# Design review: a minibinder against a bacterial CYTH domain

The surface under review belongs to a bacterial CYTH domain-containing protein. It spans a set of strands rich in charged side chains, the loops around them and a neighbouring helical patch. The binder is a 66-residue miniprotein with three helices. All structures and outcomes described here are computed predictions, assessed at the interface, and none is measured.

Target sequence: MAVEIERKFLVTGDAWRNGSGVLYRQGYLNRDKVRTVRIRIAGGAAFLTIKGKSTGATRAEFEYPVPMDDAQALLALCDGPLIEKTRYIVLHAGHRWEVDEFAGDNAGLVVAELELSAEDEAFDAPAWLGPEVTHDARYFNSNLATQPFCTWGA

Starting binder: GNLPGPTKKEKKEFLKIFVEAMELNDNNDEGRQDAAEDLDYDLKEKGMSPEEIYDFLKLAYKTFKQ

Predicted complex (target, then binder):
């Protein structure tokens, strides 16, 4: 059985910014694990996602495309800071990196993600790769939405 | 901040739930991210510190890979 894992890193410099990227904005109308309601704009598309509580294998998930004007209005109704970021796809030495440059209350944060087929899969580190933060929960979307980067320091 | 953290029994149960969720979400990155976020939430609710949660998530992924 192939096992996919995702590793996360901070970055340095701006060599990873290789184009305009894809704009993401998302927020939550409800963040309860029992009933999550999320609005997301990804580039030119917008989605409403409703997820129920998982019990074992299953989690009810409903995702609907919505008109962009509705999505903008719904985002204004969301609780707390929005997650705002631009995603860049960077190819390096046979691997595909997703580099997220955050904006808004998370401005100043850039996180690179790499999906591997095994934990010990070798990869060439790009020159812009910084410290690994894979298991640092502060960088989870759920935490960046409620404890944004702007609140982490002085 | 001074909650005692999860008991040994609770830690075993949290690991079991995480591993099951990861296995059932094979090739589903969003489902696997949800499993990690659920584990983080449960550990925080029991009073685990950020440093302890970091170590526990590392253990949880290692347990899943075994």
């Amino acid at each position: 059985m192939a096992v996919e894992i995702e590793r996360k890193f901070l970055v340095t410099g701006d060599a990873w910014r290789n184009g305009s990227g894809v704009l993401y904005r998302q927020g939550y109308l409800n963040r309860d694990k029992v009933r999550t309601v999320r609005i997301r704009i990804a580039g030119g598309a917008a989605f409403l996602t409703i997820k129920g509580k998982s019990t074992g294998a299953t989690r009810a998930e409903f995702e609907y495309p919505v008109p962009m004007d509705d999505a903008q209005a719904l985002l204004a109704l969301c609780d707390g800071p929005l997650i705002e970021k631009t995603r860049y796809i960077v190819l390096h030495a046979g691997h595909r990196w997703e580099v997220d440059e955050f904006a808004g209350d998370n401005a100043g944060l850039v996180v690179a993600e790499l999906e591997l087929s095994a934990e010990d899969e070798a990869f060439d580190a790009p020159a812009w790769l910084g410290p690994e933060v894979t298991h640092d929960a502060r960088y989870f979307n759920s935490n960046l939405a409620t404890q944004p980067f702007c609140t982490w320091g002085a | 901040g001074n909650l005692p953290g999860p008991t040994k029994k609770e830690k075993k149960e949290f690991l079991k739930i995480f591993v099951e969720a990861m296995e059932l979400n094979d090739n589903n990155d969003e489902g696997r991210q949800d499993a990690a976020e659920d584990l983080d939430y449960d550990l925080k609710e029991k009073g685990m510190s950020p440093e302890e949660i970091y170590d526990f998530l590392k253990l949880a992924y290692k347990t899943f890979k075994q």

Each candidate is built from, and compared with, the baseline, meaning the best design so far.

## Helix 2 and the residues leading into it

The first candidate combines E30P and A36M in helix 2, and it ranks lower than the start. Neither design has a reliable placement on the target, so contacts cannot explain the difference. Proline can disturb a helix, but its effect is not separable from that of the larger methionine.

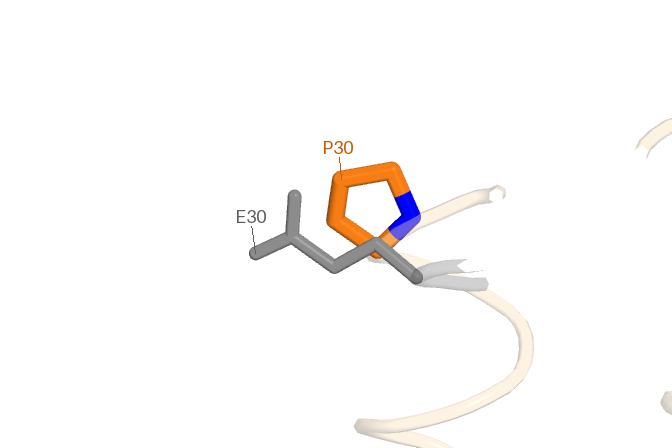
E30P, with the old binder laid onto the new pose, shows the old side chain in gray and the new in orange; target residues, blue in close-ups, are too distant to appear. Throughout, dashed lines are the polar contacts of just the one model drawn; the description keeps to bonds found in a majority of the models.

With E30D and L57T, computed binding goes down. One substitution shortens an acid in helix 2, and the other puts a small polar residue in place of a helix 3 leucine. The pose remains uncertain, as does the cause.

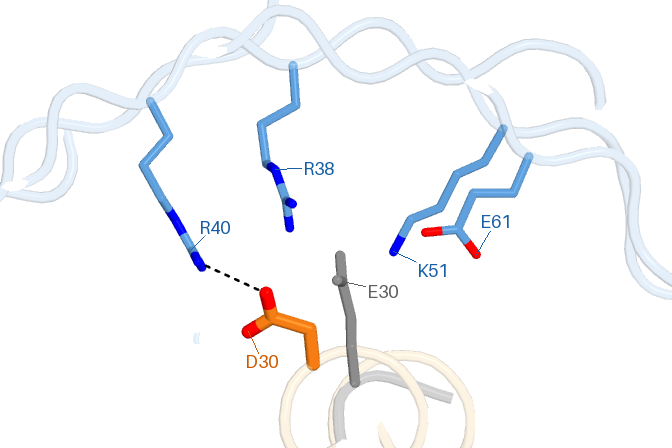
E30D is shown with target Arg38, Arg40, Lys51 and Glu61.

Pairing D26L with E37D also ranks lower. The binder loses a charge in the loop before helix 2 and some side-chain reach within that helix, but there are no dependable contacts to interpret.

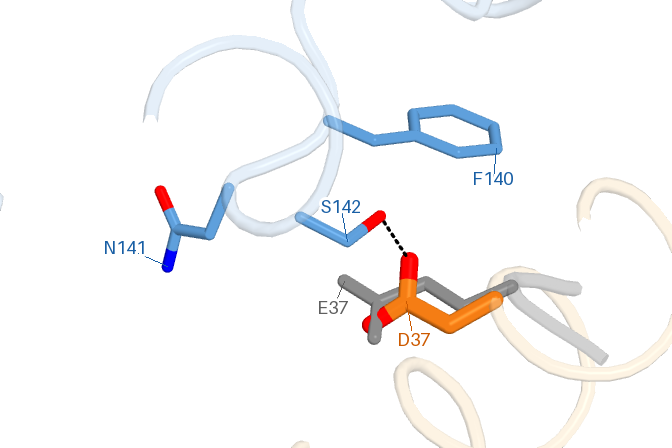
E37D appears beside target Phe140, Asn141 and Ser142.

L24E comes alone, and the modelled interface deteriorates. It swaps a hydrophobic residue in helix 1 for an acid, again without a settled pose to explain the result. The start remains the baseline.

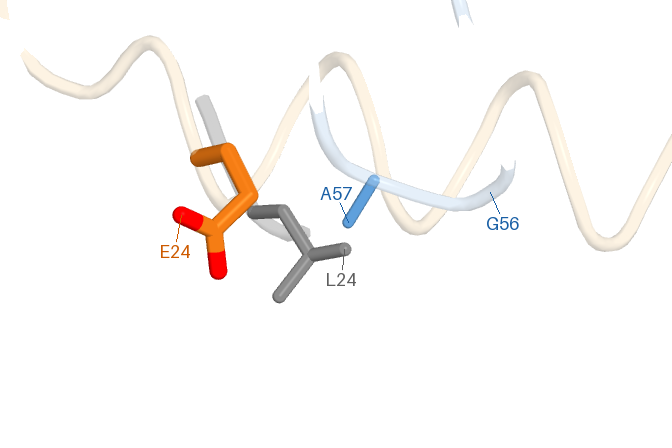
L24E is drawn with target Gly56 and Ala57.

D29K reverses a charge early in helix 2, and computed binding goes up sharply. The binder now has a well-defined pose, in which its Lys29 forms salt bridges with target Glu98 and Glu113 and rests against Glu6 and Glu115. These strand acids would probably repel aspartate, whereas their attraction to lysine appears to outweigh the like charge of nearby target Arg87. This candidate becomes the baseline.

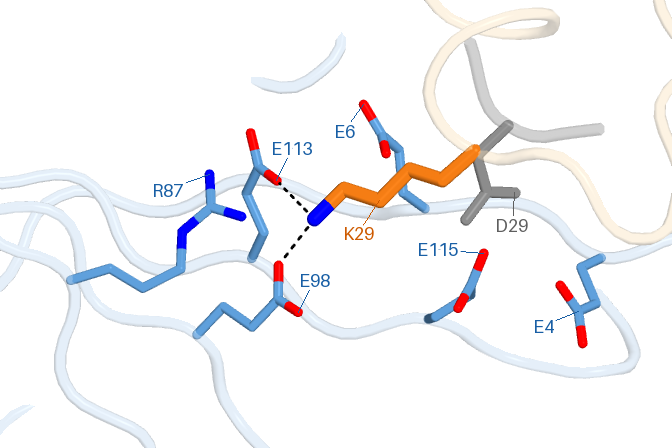
D29K is shown among target Glu4, Glu6, Arg87, Glu98, Glu113 and Glu115.

## Around the target's N-terminal strand

The modelled interface improves with E23Y in helix 1 and K65S in helix 3. Binder Glu23 only grazes target Val3, while tyrosine lies against it, plausibly a better match for a hydrophobic neighbour. Binder Ser65 trades the lysine's contacts with target Ile5, Ala118 and Glu119 for a hydrogen bond to Glu119. Either substitution could account for the gain, and both are carried forward.

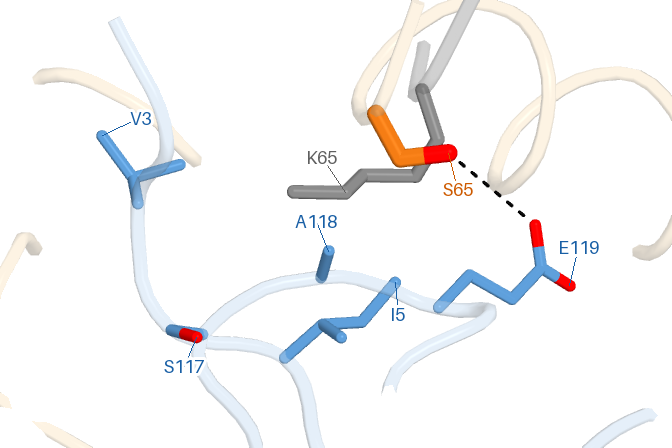
K65S appears with target Val3, Ile5, Ser117, Ala118 and Glu119.

A candidate carrying R32N and D40Y, both in helix 2, ranks far lower and cannot be placed reliably. In the baseline, binder Arg32 forms salt bridges with target Glu4, Glu6 and Glu115 and a hydrogen bond to the Glu4 backbone. Binder Asp40 sits against target Ala137 and Phe140 and hydrogen-bonds to Asn143. Asparagine lacks arginine's charge and reach, and tyrosine may crowd the helical patch, so either could be responsible.

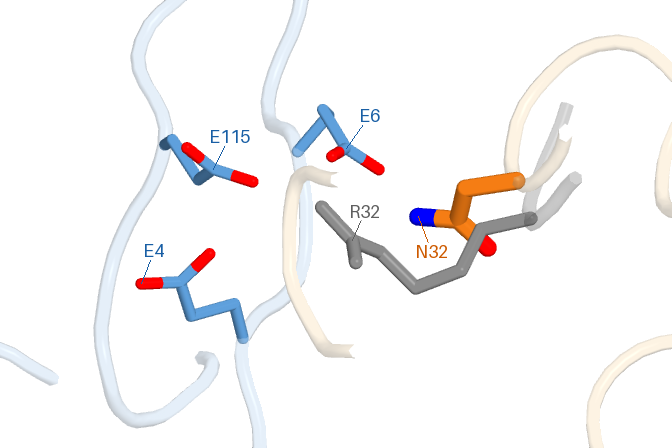
R32N, laid onto the baseline pose, is shown with target Glu4, Glu6 and Glu115.

Computed binding goes up with D26R in the loop and F64A in helix 3. The contacts do not readily explain why. Binder Asp26 meets target Val3, and binder Phe64 meets Val3 and Ile5, whereas both replacements only brush Val3. Binder Met22 gains contact with that valine, but salt bridges from binder Arg32 to target Glu4 and from binder Asp42 to target Lys53 disappear, as does binder Ser65's hydrogen bond. Both substitutions enter the baseline.

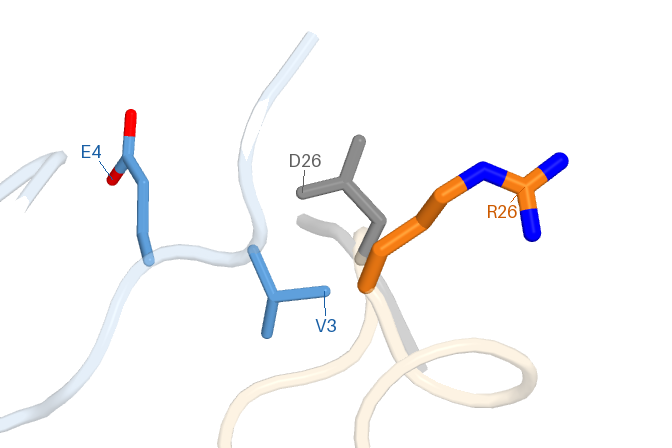
D26R is drawn beside target Val3 and Glu4.

## The target's Lys33 loop and Phe140 patch

Y41E, in helix 2, makes the modelled interface deteriorate severely. Binder Tyr41 rests against target Lys33, and although glutamate could in principle pair with that lysine, the candidate has no trustworthy pose. The ring's broad surface may matter more here than an opposite charge.

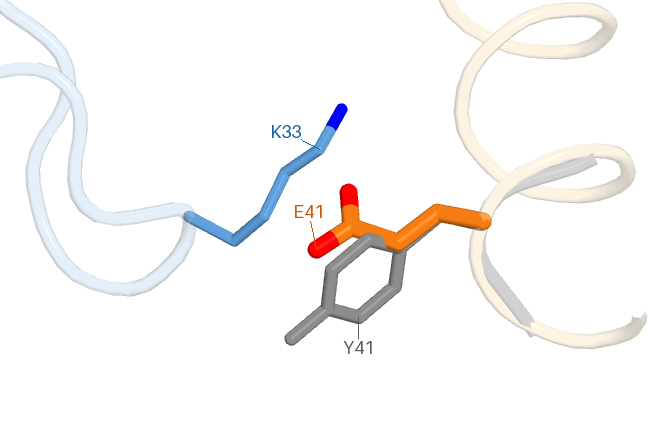
Y41E, superimposed on the baseline pose, appears with target Lys33.

Together, A36W and Y61L rank far lower, and the placement becomes uncertain. Binder Ala36 lies against target Phe140, where tryptophan may not fit. On helix 3, binder Tyr61 contacts both target Ile5 and His135, a span leucine may be unable to cover. The two effects cannot be separated.

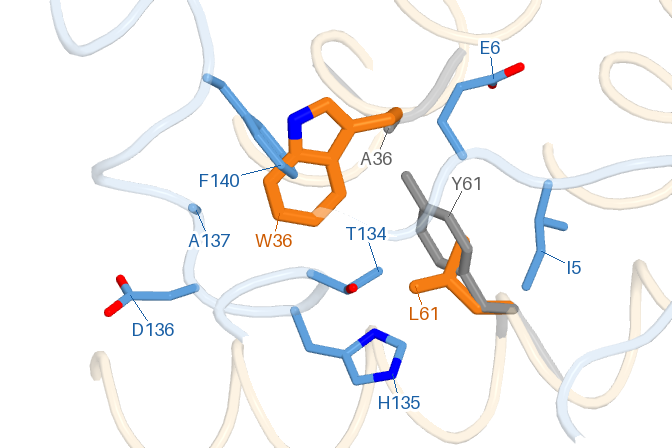
Y61L and A36W, laid onto the baseline pose, are shown with target residues including Ile5, His135 and Phe140.

Computed binding drops steeply with E37L alone. Binder Glu37 lies along target Phe140 and Ser142 and hydrogen-bonds to the Ser142 backbone. A leucine side chain cannot make that bond, which may be why the candidate lacks a clear pose.

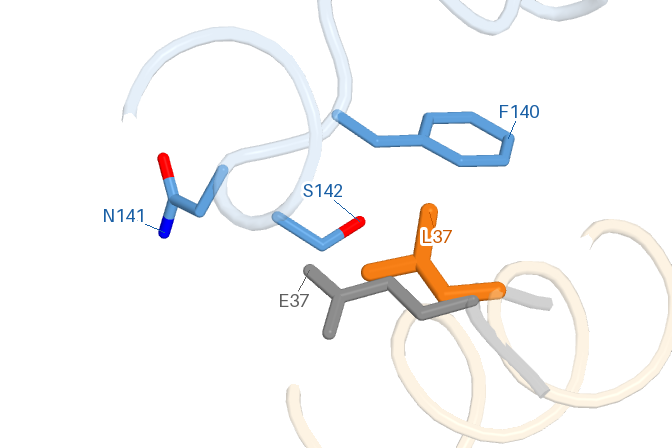
E37L, placed on the baseline pose, is drawn with target Phe140, Asn141 and Ser142.

## Helices 1 and 3 along the flanks

Y54E in helix 3 leaves the ranking about the same. Binder Tyr54 touches target His135 and Asp136, while glutamate keeps only the His135 contact. Neither the ring nor the contact with Asp136 seems essential, and the baseline retains tyrosine.

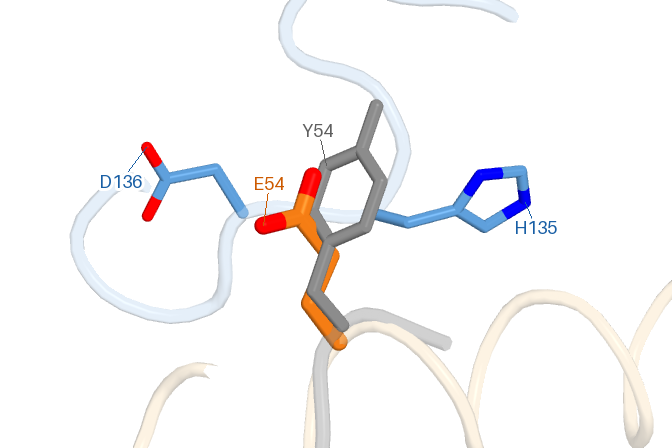
Y54E appears beside target His135 and Asp136.

With I17L in helix 1, computed binding holds roughly steady. Binder Ile17 covers target loop residues Gly56 and Ala57, and leucine reaches only Gly56. A similarly sized hydrophobic group apparently suffices, but the substitution is not carried forward.

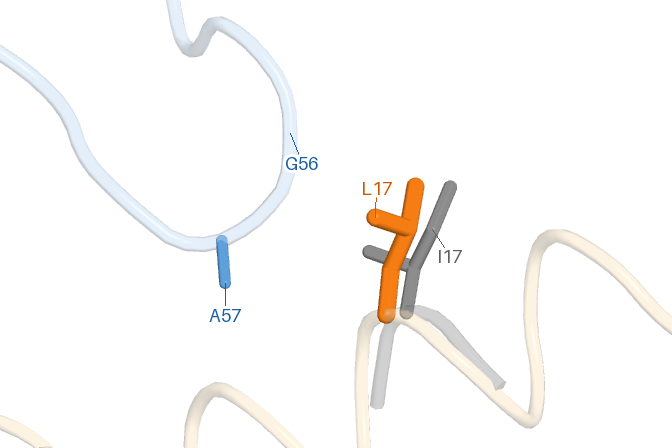
I17L is shown with target Gly56 and Ala57.

M22Y, also in helix 1, ranks about level with the baseline. Tyrosine keeps methionine's contact with target Val3, adds Ile5 and hydrogen-bonds to the Glu4 backbone. Other gains include a hydrogen bond from binder Gln33 to target Glu6. However, binder Arg32 loses its salt bridge to that glutamate, and binder Tyr61 loses contact with target Ile5. Gains and losses may cancel, and Met22 stays.

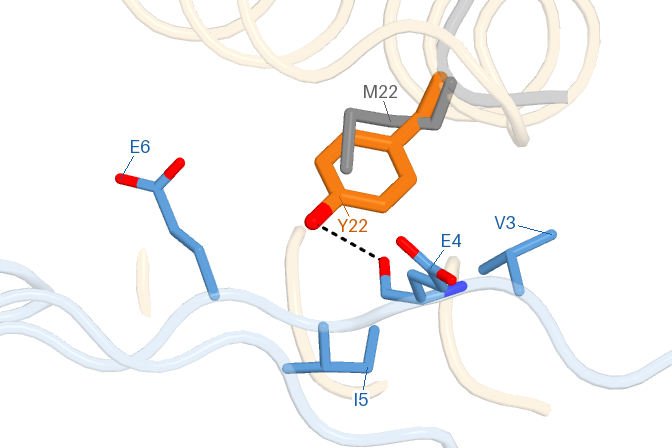
M22Y is drawn with target Val3, Glu4, Ile5 and Glu6.

## The end of helix 1 and the face of helix 2

The modelled interface deteriorates greatly under L24G and Y41R, leaving no dependable pose. Binder Leu24 only skims target Ala57 and Thr58, though glycine could loosen helix 1. Arginine removes the ring next to target Lys33 and introduces a like charge. Ring loss would also fit the Y41E result, but this pair does not isolate it.

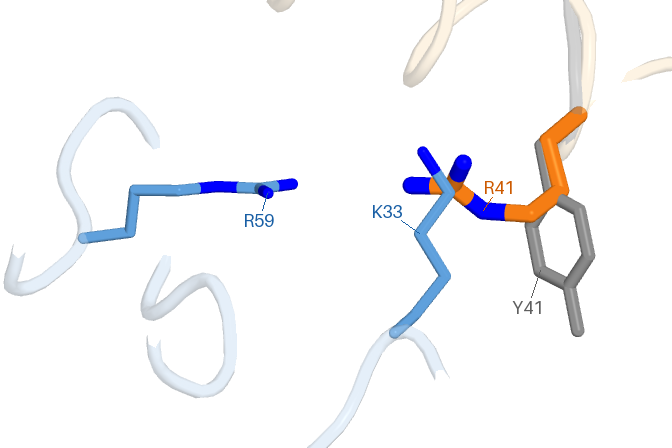
Y41R, laid onto the baseline pose, appears with target Lys33 and Arg59.

Combining Y23F with E37L ranks far lower, again with an unresolved placement. Phenylalanine keeps the ring that binder Tyr23 sets against target Val3, while leucine cannot keep binder Glu37's hydrogen bond to target Ser142. Since E37L alone causes a large drop, it is the likelier cause, and the role of the Tyr23 hydroxyl remains open.

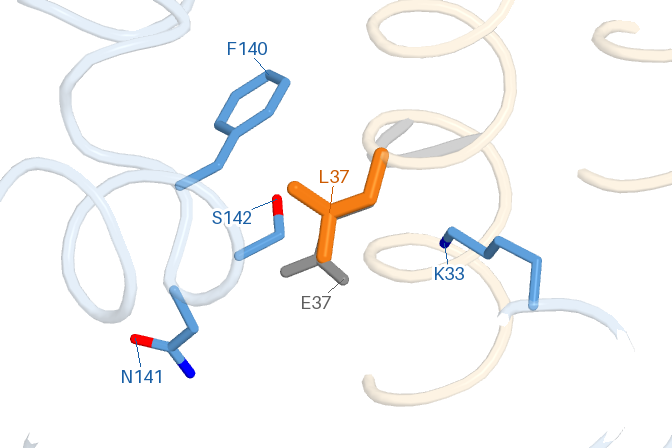
E37L, superimposed on the baseline pose, is shown with target Lys33, Phe140, Asn141 and Ser142.

## The interface as a whole

The best design carries D29K, E23Y, K65S, D26R and F64A. It ranks far higher than the start, and its interface is predicted with confidence.

Best binder: GNLPGPTKKEKKEFLKIFVEAMYLNRNNKEGRQDAAEDLDYDLKEKGMSPEEIYDFLKLAYKTASQ

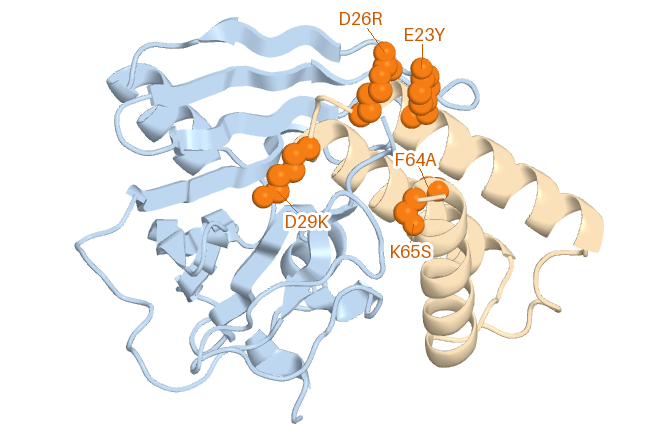
The whole complex shows the target in pale blue and the binder in pale orange, with side chains that differ from the start as orange spheres.

The predictions favor a helix 2 whose charges complement the target locally. Binder Lys29 and Arg32 offer long, positive side chains to the acidic strands, and Lys29 is the only gain traced to a single substitution. Acids face the basic residues: binder Glu30 pairs with target Arg38, Arg40 and Lys51, binder Asp34 with target Lys51, and binder Asp38 with target Lys33 and Arg59, although no candidate tests these acids alone.

Further along the binder, the models favor a hydrogen-bonding glutamate at 37 and tyrosine at 41. Paired substitutions suggest, less firmly, a small residue at 36, aspartate at 40 and tyrosine at 61. Binder Met22 and Tyr23 provide nonpolar surface for target Val3, and positions 17, 22 and 54 tolerate the alternatives tried.

For predicted binding, avoid an acid at binder position 29, a nonpolar replacement for Glu37 and a charged replacement for Tyr41. Be wary, too, of removing the charge at 32 or adding bulk against target Phe140.